# A minibinder against a bacterial T9SS domain protein, one variant at a time

The surface this binder covered was a patch of β-strands with an adjoining loop. The strands presented a tyrosine, aliphatic side chains and lysines, while the loop supplied a leucine, an aspartate, a glycine and another lysine. The target was a bacterial T9SS C-terminal target domain-containing protein, and the 92-residue minibinder met it with its first two helices.

Target sequence: MKYGDEATGINPVVAAPVSAIHISVSGKMITAEGCKQLALYSLDGKKLAASQNATIMAPTTGVFIIVADGKKIKMVIR

Starting binder: SNAGMSAAERADAVSIFRLVLLNMIEDFGAGEIDEAAKMARGALRNFKRNRRKTLPIVKKEAGKLRRIRDRTKDKSIKRFASYLLAAVEANQ

Folding the sequences together gives this model.
């Protein structure tokens, strides 16, 4: 699957980890298979949740930033 | 300053600011005004909390922000761009 607003066709920074991280969303449940550190941030940069396993819950609908082993992904929760 | 934010949390917040600002600029250019406005509101709050570390990021995008400020009819986006540009002009 192609990520929409991934700003980097360029590899400007950290070498990606060798494992693939698979992000899926069901309602407010965000699942990130293959990552060791998962965090959810508000658009204003506040950490809302963190997990060392595959699952995190968004507190509301809205637009969030997921950080999965350093990779930052915009996520819309409807 | 933010007494409740660790150094690691602030570094993450600054990275989030960069991502959200660039996404706002892209969404605006694509005509996605509602999305750009949401991004702008979030980025503004982050900027206010992390001004010292986020100001250089704003300086880099100042040309695009000026064009956005001058073209937008959306109040949130105009407030955001105007606030950030005022901070750049004050040389902080």
């Amino acid at each position: 699957m192609k990520y929409g607003d991934e700003a980097t066709g360029i590899n400007p920074v950290v070498a990606a980890p060798v494992s693939a991280i698979h992000i899926s969303v069901s309602g407010k449940m965000i699942t990130a298979e293959g990552c060791k550190q998962l965090a959810l941030y508000s658009l204003d940069g506040k950490k809302l949740a963190a997990s060392q396993n595959a699952t995190i819950m968004a507190p509301t609908t809205g637009v969030f930033i997921i950080v999965a082993d350093g990779k930052k992904i915009k996520m819309v929760i409807r | 300053s933010n007494a409740g934010m660790s150094a690691a949390e602030r570094a993450d917040a600054v990275s989030i600011f960069r991502l959200v600002l660039l996404n706002m600029i892209e969404d605006f250019g694509a005509g996605e005004i509602d999305e750009a406005a949401k991004m702008a509101r979030g980025a503004l709050r982050n900027f206010k909390r992390n001004r010292r570390k986020t100001l250089p990021i704003v300086k880099k995008e100042a040309g695009k922000l000026r064009r956005i400020r001058d073209r937008t009819k959306d109040k949130s986006i105009k407030r955001f761009a105007s606030y950030l540009l005022a901070a750049v002009e004050a040389n902080q």

All structures and binding changes here were computed, and none was observed in an experiment. In each round, a script made replacements in the template, meaning the best design so far, and the variant was compared with that template.

## Round 1: I16→Y

Binder I16, in helix 1, rested against target Y41, G45 and I65. Versus the template, the I16→Y variant was predicted to be a far weaker binder. No reliable bound structure emerged, but a plausible reading is that the phenol ring was too large for a space that suited isoleucine. The starting design remained the template.

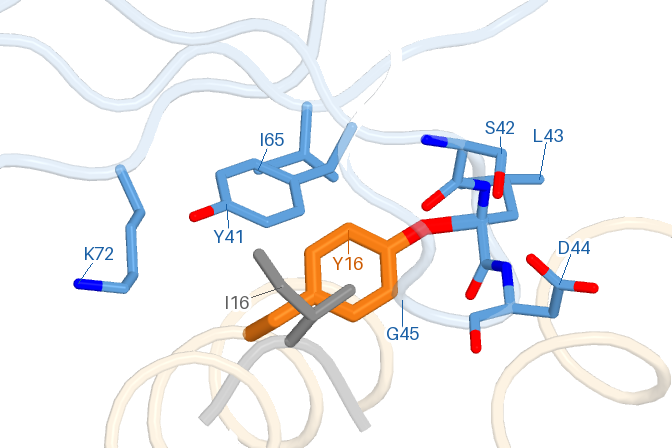
I16→Y near target Y41, G45 and I65, with the old side chain gray, the new one orange and target residues blue. In every panel, a dashed line is a polar contact in that particular model; the discussion ignores those that don't recur across predictions.

## Round 2: I16→L + E35→K

Leucine replaced binder I16 against target Y41, G45 and I65, and lysine replaced E35, a helix 2 residue with no steady partner. Together they gave a computed affinity that was severely compromised, and neither was kept. The variant could not be placed with confidence. Leucine's different branching may have fitted poorly, although the charge reversal could also have contributed.

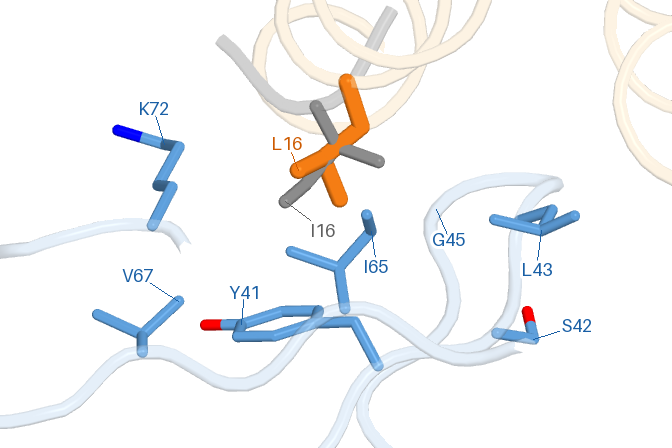
I16→L beside target Y41, G45 and I65.

## Round 3: G42→I + N46→K

In binder helix 2, G42 grazed target L43 and D44, while N46 leaned on that same aspartate. When the binder took on G42→I + N46→K, its expected engagement was badly impaired, so the template stood. The bound arrangement was uncertain. Either larger side chain might have crowded the target loop, particularly where glycine had allowed a close approach.

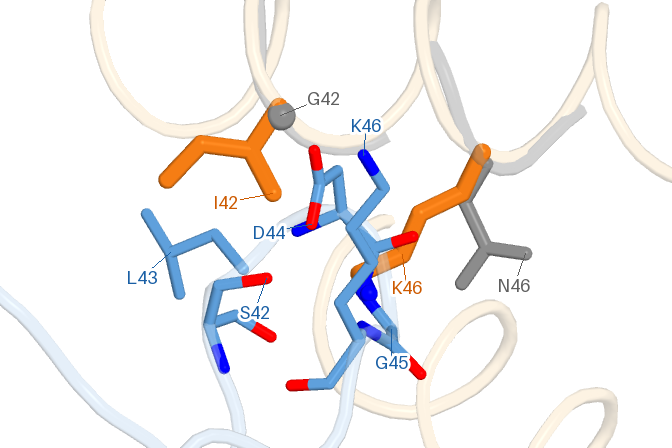
G42→I + N46→K laid onto the earlier pose, near target L43, D44 and G45.

## Round 4: R49→Y

Binder R49, in helix 2, formed a salt bridge with target D44, hydrogen-bonded to its backbone and lay against target K46. The tyrosine variant was predicted to bind more weakly than the template and was dropped. Its contacts could not be assigned, but tyrosine has no positive charge, so losing the salt bridge was a likely cost.

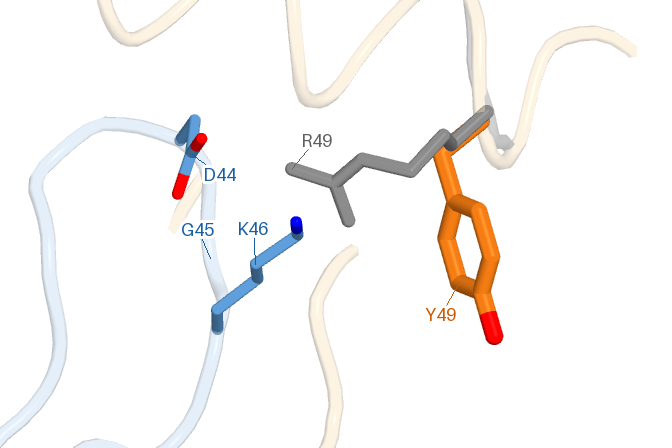
R49→Y superposed on the earlier pose, with target D44, G45 and K46.

## Round 5: N46→L

Binder N46, which touched target D44, was changed on its own. Leucine there gave a sharply reduced modelled affinity, leaving the template as it was. There was no dependable complex to inspect. Because leucine is fairly close to asparagine in size but cannot hydrogen-bond through its side chain, the result suggested a need for polarity beside the aspartate.

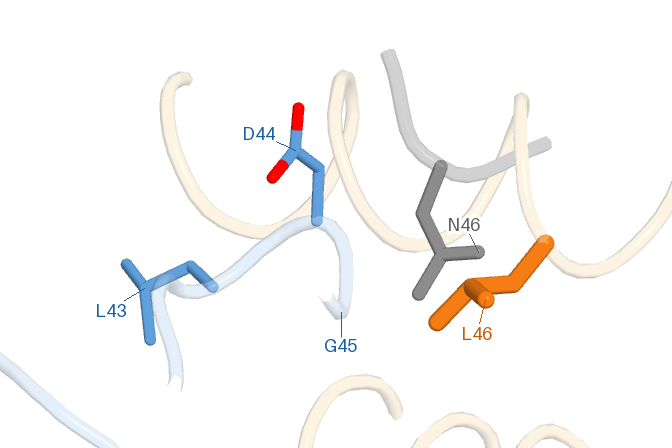
N46→L next to target L43, D44 and G45.

## Round 6: A43→L

Binder A43, in helix 2, made only glancing contact with target L43. With leucine in its place, engagement was predicted to be impaired, and alanine stayed. The new side chain still only brushed target L43, so the added bulk brought no evident packing. The contacts did not explain the decline itself.

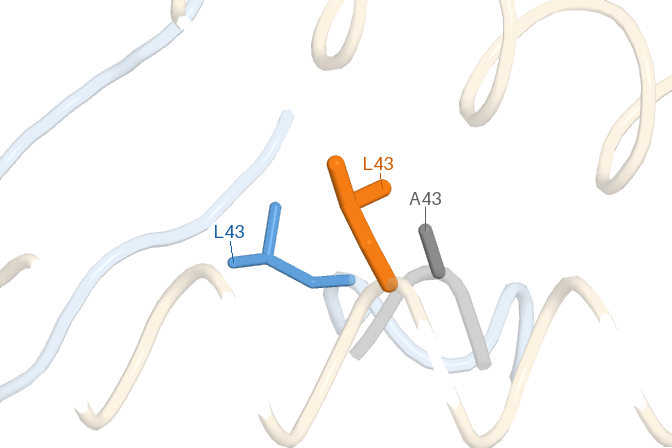
Binder A43→L alongside target L43.

## Round 7: D12→M

Binder D12, in helix 1, sat against target Y41 and hydrogen-bonded to it. Versus the template, the D12→M variant was predicted to be a far stronger binder, and it became the new template.

M12 gave up the hydrogen bond, kept the contact with Y41 and also reached target V67. A flexible, nonpolar side chain probably suited this aromatic and aliphatic patch better than a carboxylate, which is costly to strip of water.

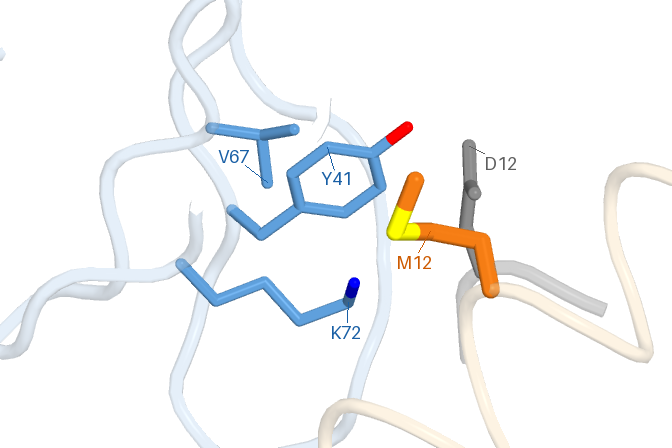
D12→M with target Y41, V67 and K72.

## Round 8: A43→Y + R49→E

Binder A43 skimmed target L43, and R49 bonded to target D44 while lying near the like charge of target K46. Introducing A43→Y + R49→E greatly compromised the computed affinity, and the pair was discarded.

Binder Y43 hardly met the target, and E49 held no lasting contact. Exchanging a salt bridge for possible repulsion from D44 seemed a likely cause, though the tyrosine's share could not be separated.

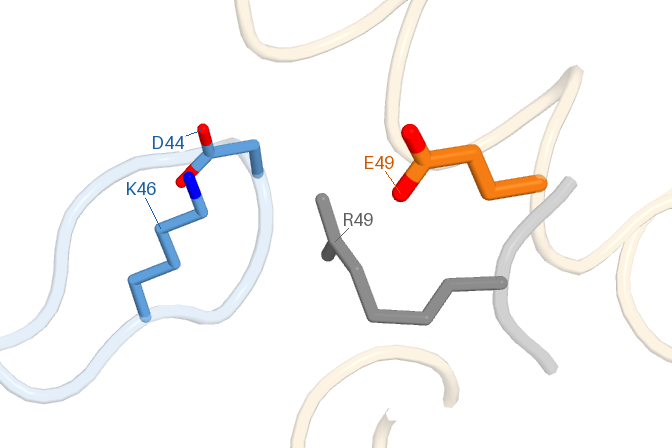
R49→E with target D44 and K46.

## Round 9: D27→V + M39→W

Binder D27, in helix 1, formed a salt bridge with target K74, and M39, in helix 2, lay across target L43 and K74. With both replacements, expected engagement was heavily impaired, so neither carried forward.

W39 kept methionine's partners and added target V63, and binder V20 gained contact with target L43, but V27 had no stable partner. The lost salt bridge may have outweighed the extra packing, or the tryptophan may have fitted with strain.

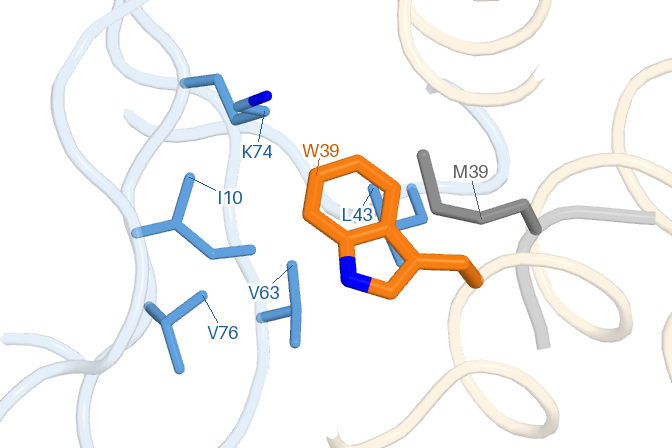
M39→W among target L43, V63, K74 and V76.

## Round 10: I16→W + R49→E

This pair altered binder I16, seated on target Y41, G45 and I65, and binder R49, the partner of target D44. The variant was predicted to bind far more weakly than the template and was set aside. No trustworthy pose was found. An oversized indole and an acid facing D44 were both plausible liabilities.

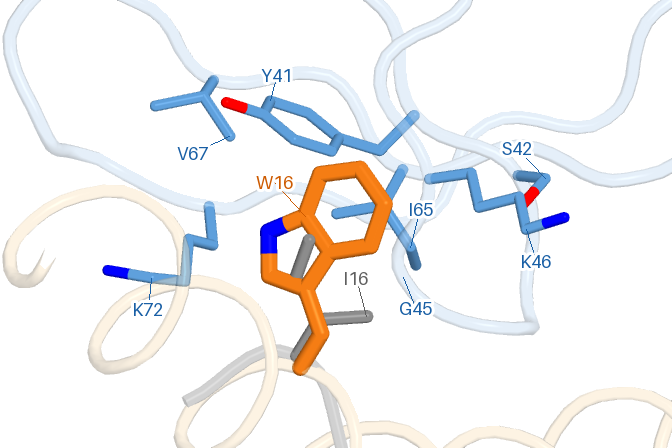
I16→W laid onto the earlier pose, near target Y41, G45 and I65.

## Round 11: I16→R + M39→E

Binder I16 covered target Y41, G45 and I65, while M39 covered target L43 and K74. Charged residues at both positions gave a drastically lower predicted affinity, and the template was retained. The binding geometry was unresolved. Burying charges on largely nonpolar surface probably cost more than any attraction between the glutamate and K74 could repay.

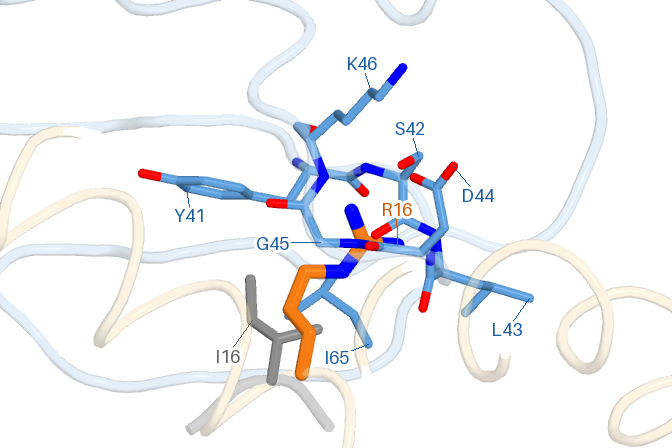
I16→R superposed on the earlier pose, with target Y41, D44, G45 and I65.

## Round 12: D27→I + R45→K

Binder D27 paired with target K74, and binder R45, in helix 2, paired with target D44. Once the binder carried D27→I + R45→K, its modelled engagement was severely impaired, and both were rejected.

No convincing complex was obtained. Isoleucine could not form the salt bridge to K74, while lysine kept the charge of arginine but lacked its broad hydrogen-bonding group. Either could have mattered.

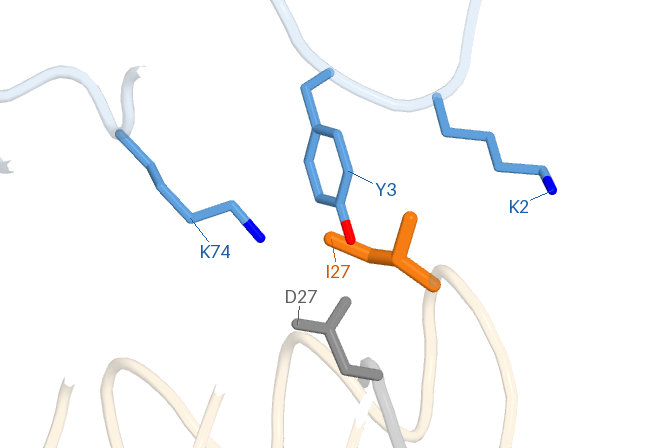
D27→I laid onto the earlier pose, with target K2, Y3 and K74.

## Round 13: I16→Y

Tyrosine again replaced binder I16 against target Y41, G45 and I65, this time with M12 in the binder. Versus the template, this variant was predicted to be much weaker, and isoleucine stayed. Its placement was again unreliable, suggesting that the methionine a helical turn away could not make up for a poor fit here.

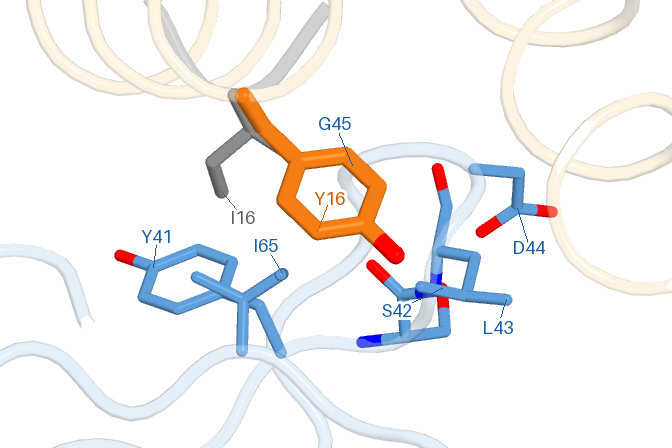
I16→Y overlaid on the earlier pose, beside target Y41, G45 and I65.

## Round 14: E35→L + K53→E

Neither binder E35, in helix 2, nor K53, in helix 3, touched the target consistently. Introduced together, E35→L + K53→E gave an improved computed affinity, and both joined M12 in the template.

L35 now rested on target V63, whereas E53 still had no steady partner. Extending the hydrophobic interface was the more visible explanation, although a longer-range electrostatic effect of E53 could not be excluded.

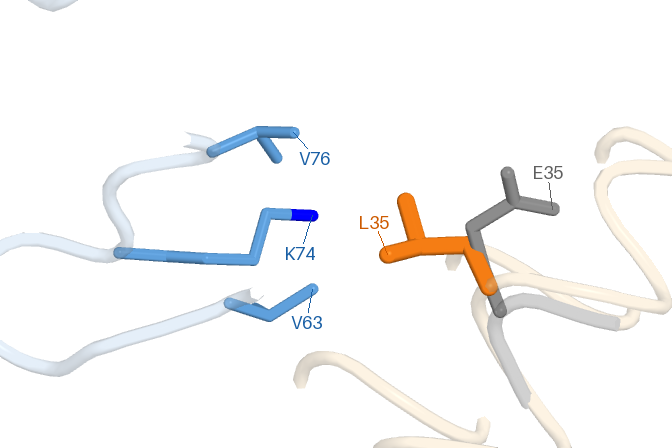
E35→L with target V63, K74 and V76.

## Round 15: I16→V + G42→S

Binder I16 contacted target Y41, G45 and I65, and binder G42 lightly met target L43 and D44. With valine and serine in their places, engagement was predicted to be greatly impaired, and the template was unchanged.

V16 touched target L43 and G45 but no longer Y41 or I65, and the new serine pressed on L43. Binder M39 lost its contact with L43, and R49 lost its hydrogen bond to the D44 backbone. Valine may have underfilled its site while serine nudged helix 2 away from the loop.

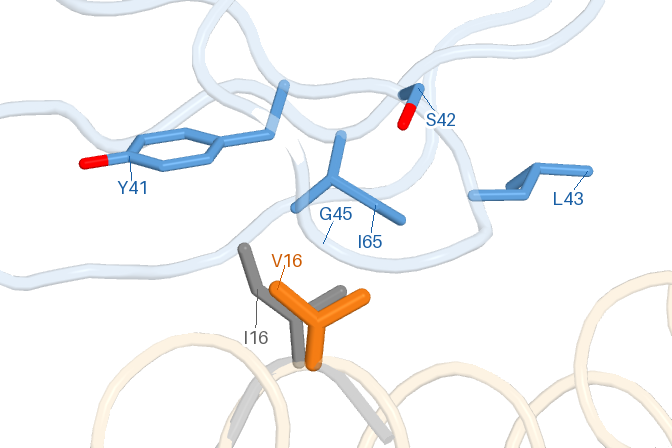
I16→V near target Y41, L43, G45 and I65.

## Round 16: S15→V

In the template, binder S15, in helix 1, lay against target K72 and hydrogen-bonded to it. The S15→V variant was expected to be by far the weaker binder and was not kept.

V15 made no persistent contact, and the binder shifted, separating M12 from target V67 and L19 from target K72. The small hydroxyl side chain probably helped hold helix 1 where its neighbours could pack.

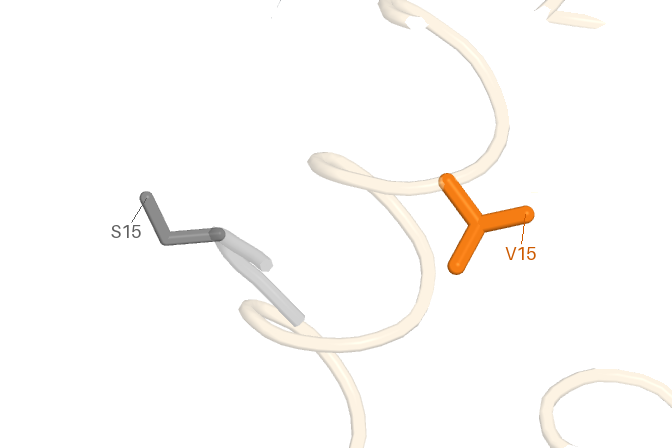
S15→V, with the old binder laid onto the new pose and no target residues drawn.

## Round 17: R10→A + L35→A

Binder R10, in helix 1, had no regular target contact, while L35 sat on target V63. Alanine at both positions gave a compromised predicted affinity, so the template stood. A35 no longer reached V63. That agreed with a useful role for leucine in round 14, though neither round changed position 35 alone.

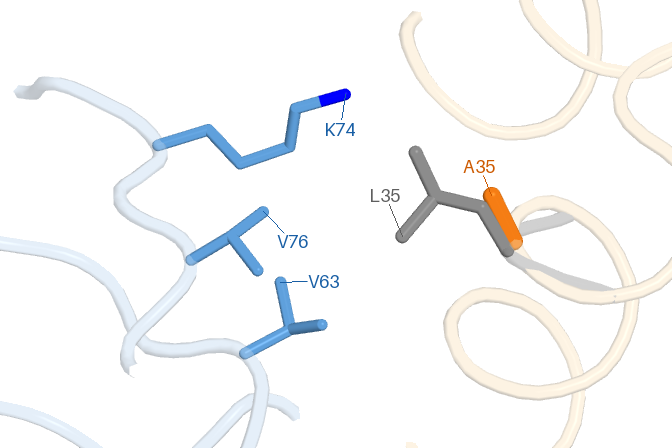
L35→A with target V63, K74 and V76.

## Round 18: K38→R

Binder K38, in helix 2, just brushed target L43 and V63. When the binder took on arginine, its modelled engagement was roughly preserved, and the template kept lysine. R38 grazed the same residues plus target G62. This peripheral position apparently accepted either long, positively charged side chain.

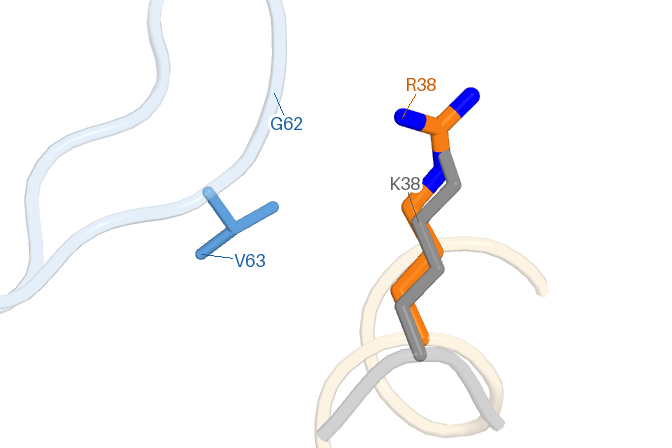
K38→R beside target G62 and V63.

## The final design

The best design was the round 14 variant, carrying D12→M + E35→L + K53→E. It was predicted to bind far better than the start, with a confidently modelled interface.

Final binder: SNAGMSAAERAMAVSIFRLVLLNMIEDFGAGEIDLAAKMARGALRNFKRNRRETLPIVKKEAGKLRRIRDRTKDKSIKRFASYLLAAVEANQ

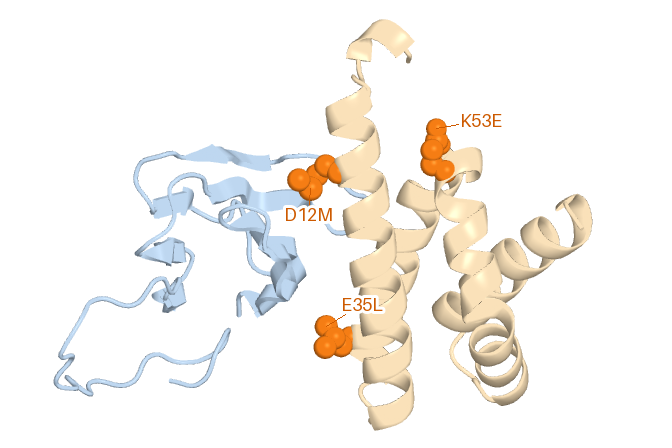
The whole final complex, with the target pale blue, the binder pale orange and the side chains from D12→M + E35→L + K53→E as orange spheres.

## What this target wants from a binder

The predictions favored a well-fitted hydrophobic face. On helix 1, that meant methionine at 12 against target Y41 and V67, isoleucine at 16 against Y41, G45 and I65, and binder L19 and V20 around I65. On helix 2, M39 covered target L43 and K74, and L35 appeared to help by reaching V63. Every variant lacking I16 was predicted to be far weaker, although only tyrosine was tested there alone.

Around that face, the predictions favored specific polar partners: binder S15 for target K72, an acid at 27 for K74 with N23 packed alongside, and binder R45, N46 and R49 for target D44.

They disfavored nonpolar replacements at binder positions 15 and 46, loss of the positive charge at 49, and extra bulk at 43. Paired replacements also argued, less directly, against enlarging G42, removing the acid at 27, or putting charges at 16 and 39. Added hydrophobicity was favored where it reached nonpolar target surface and left the polar links to K72, K74 and D44 intact.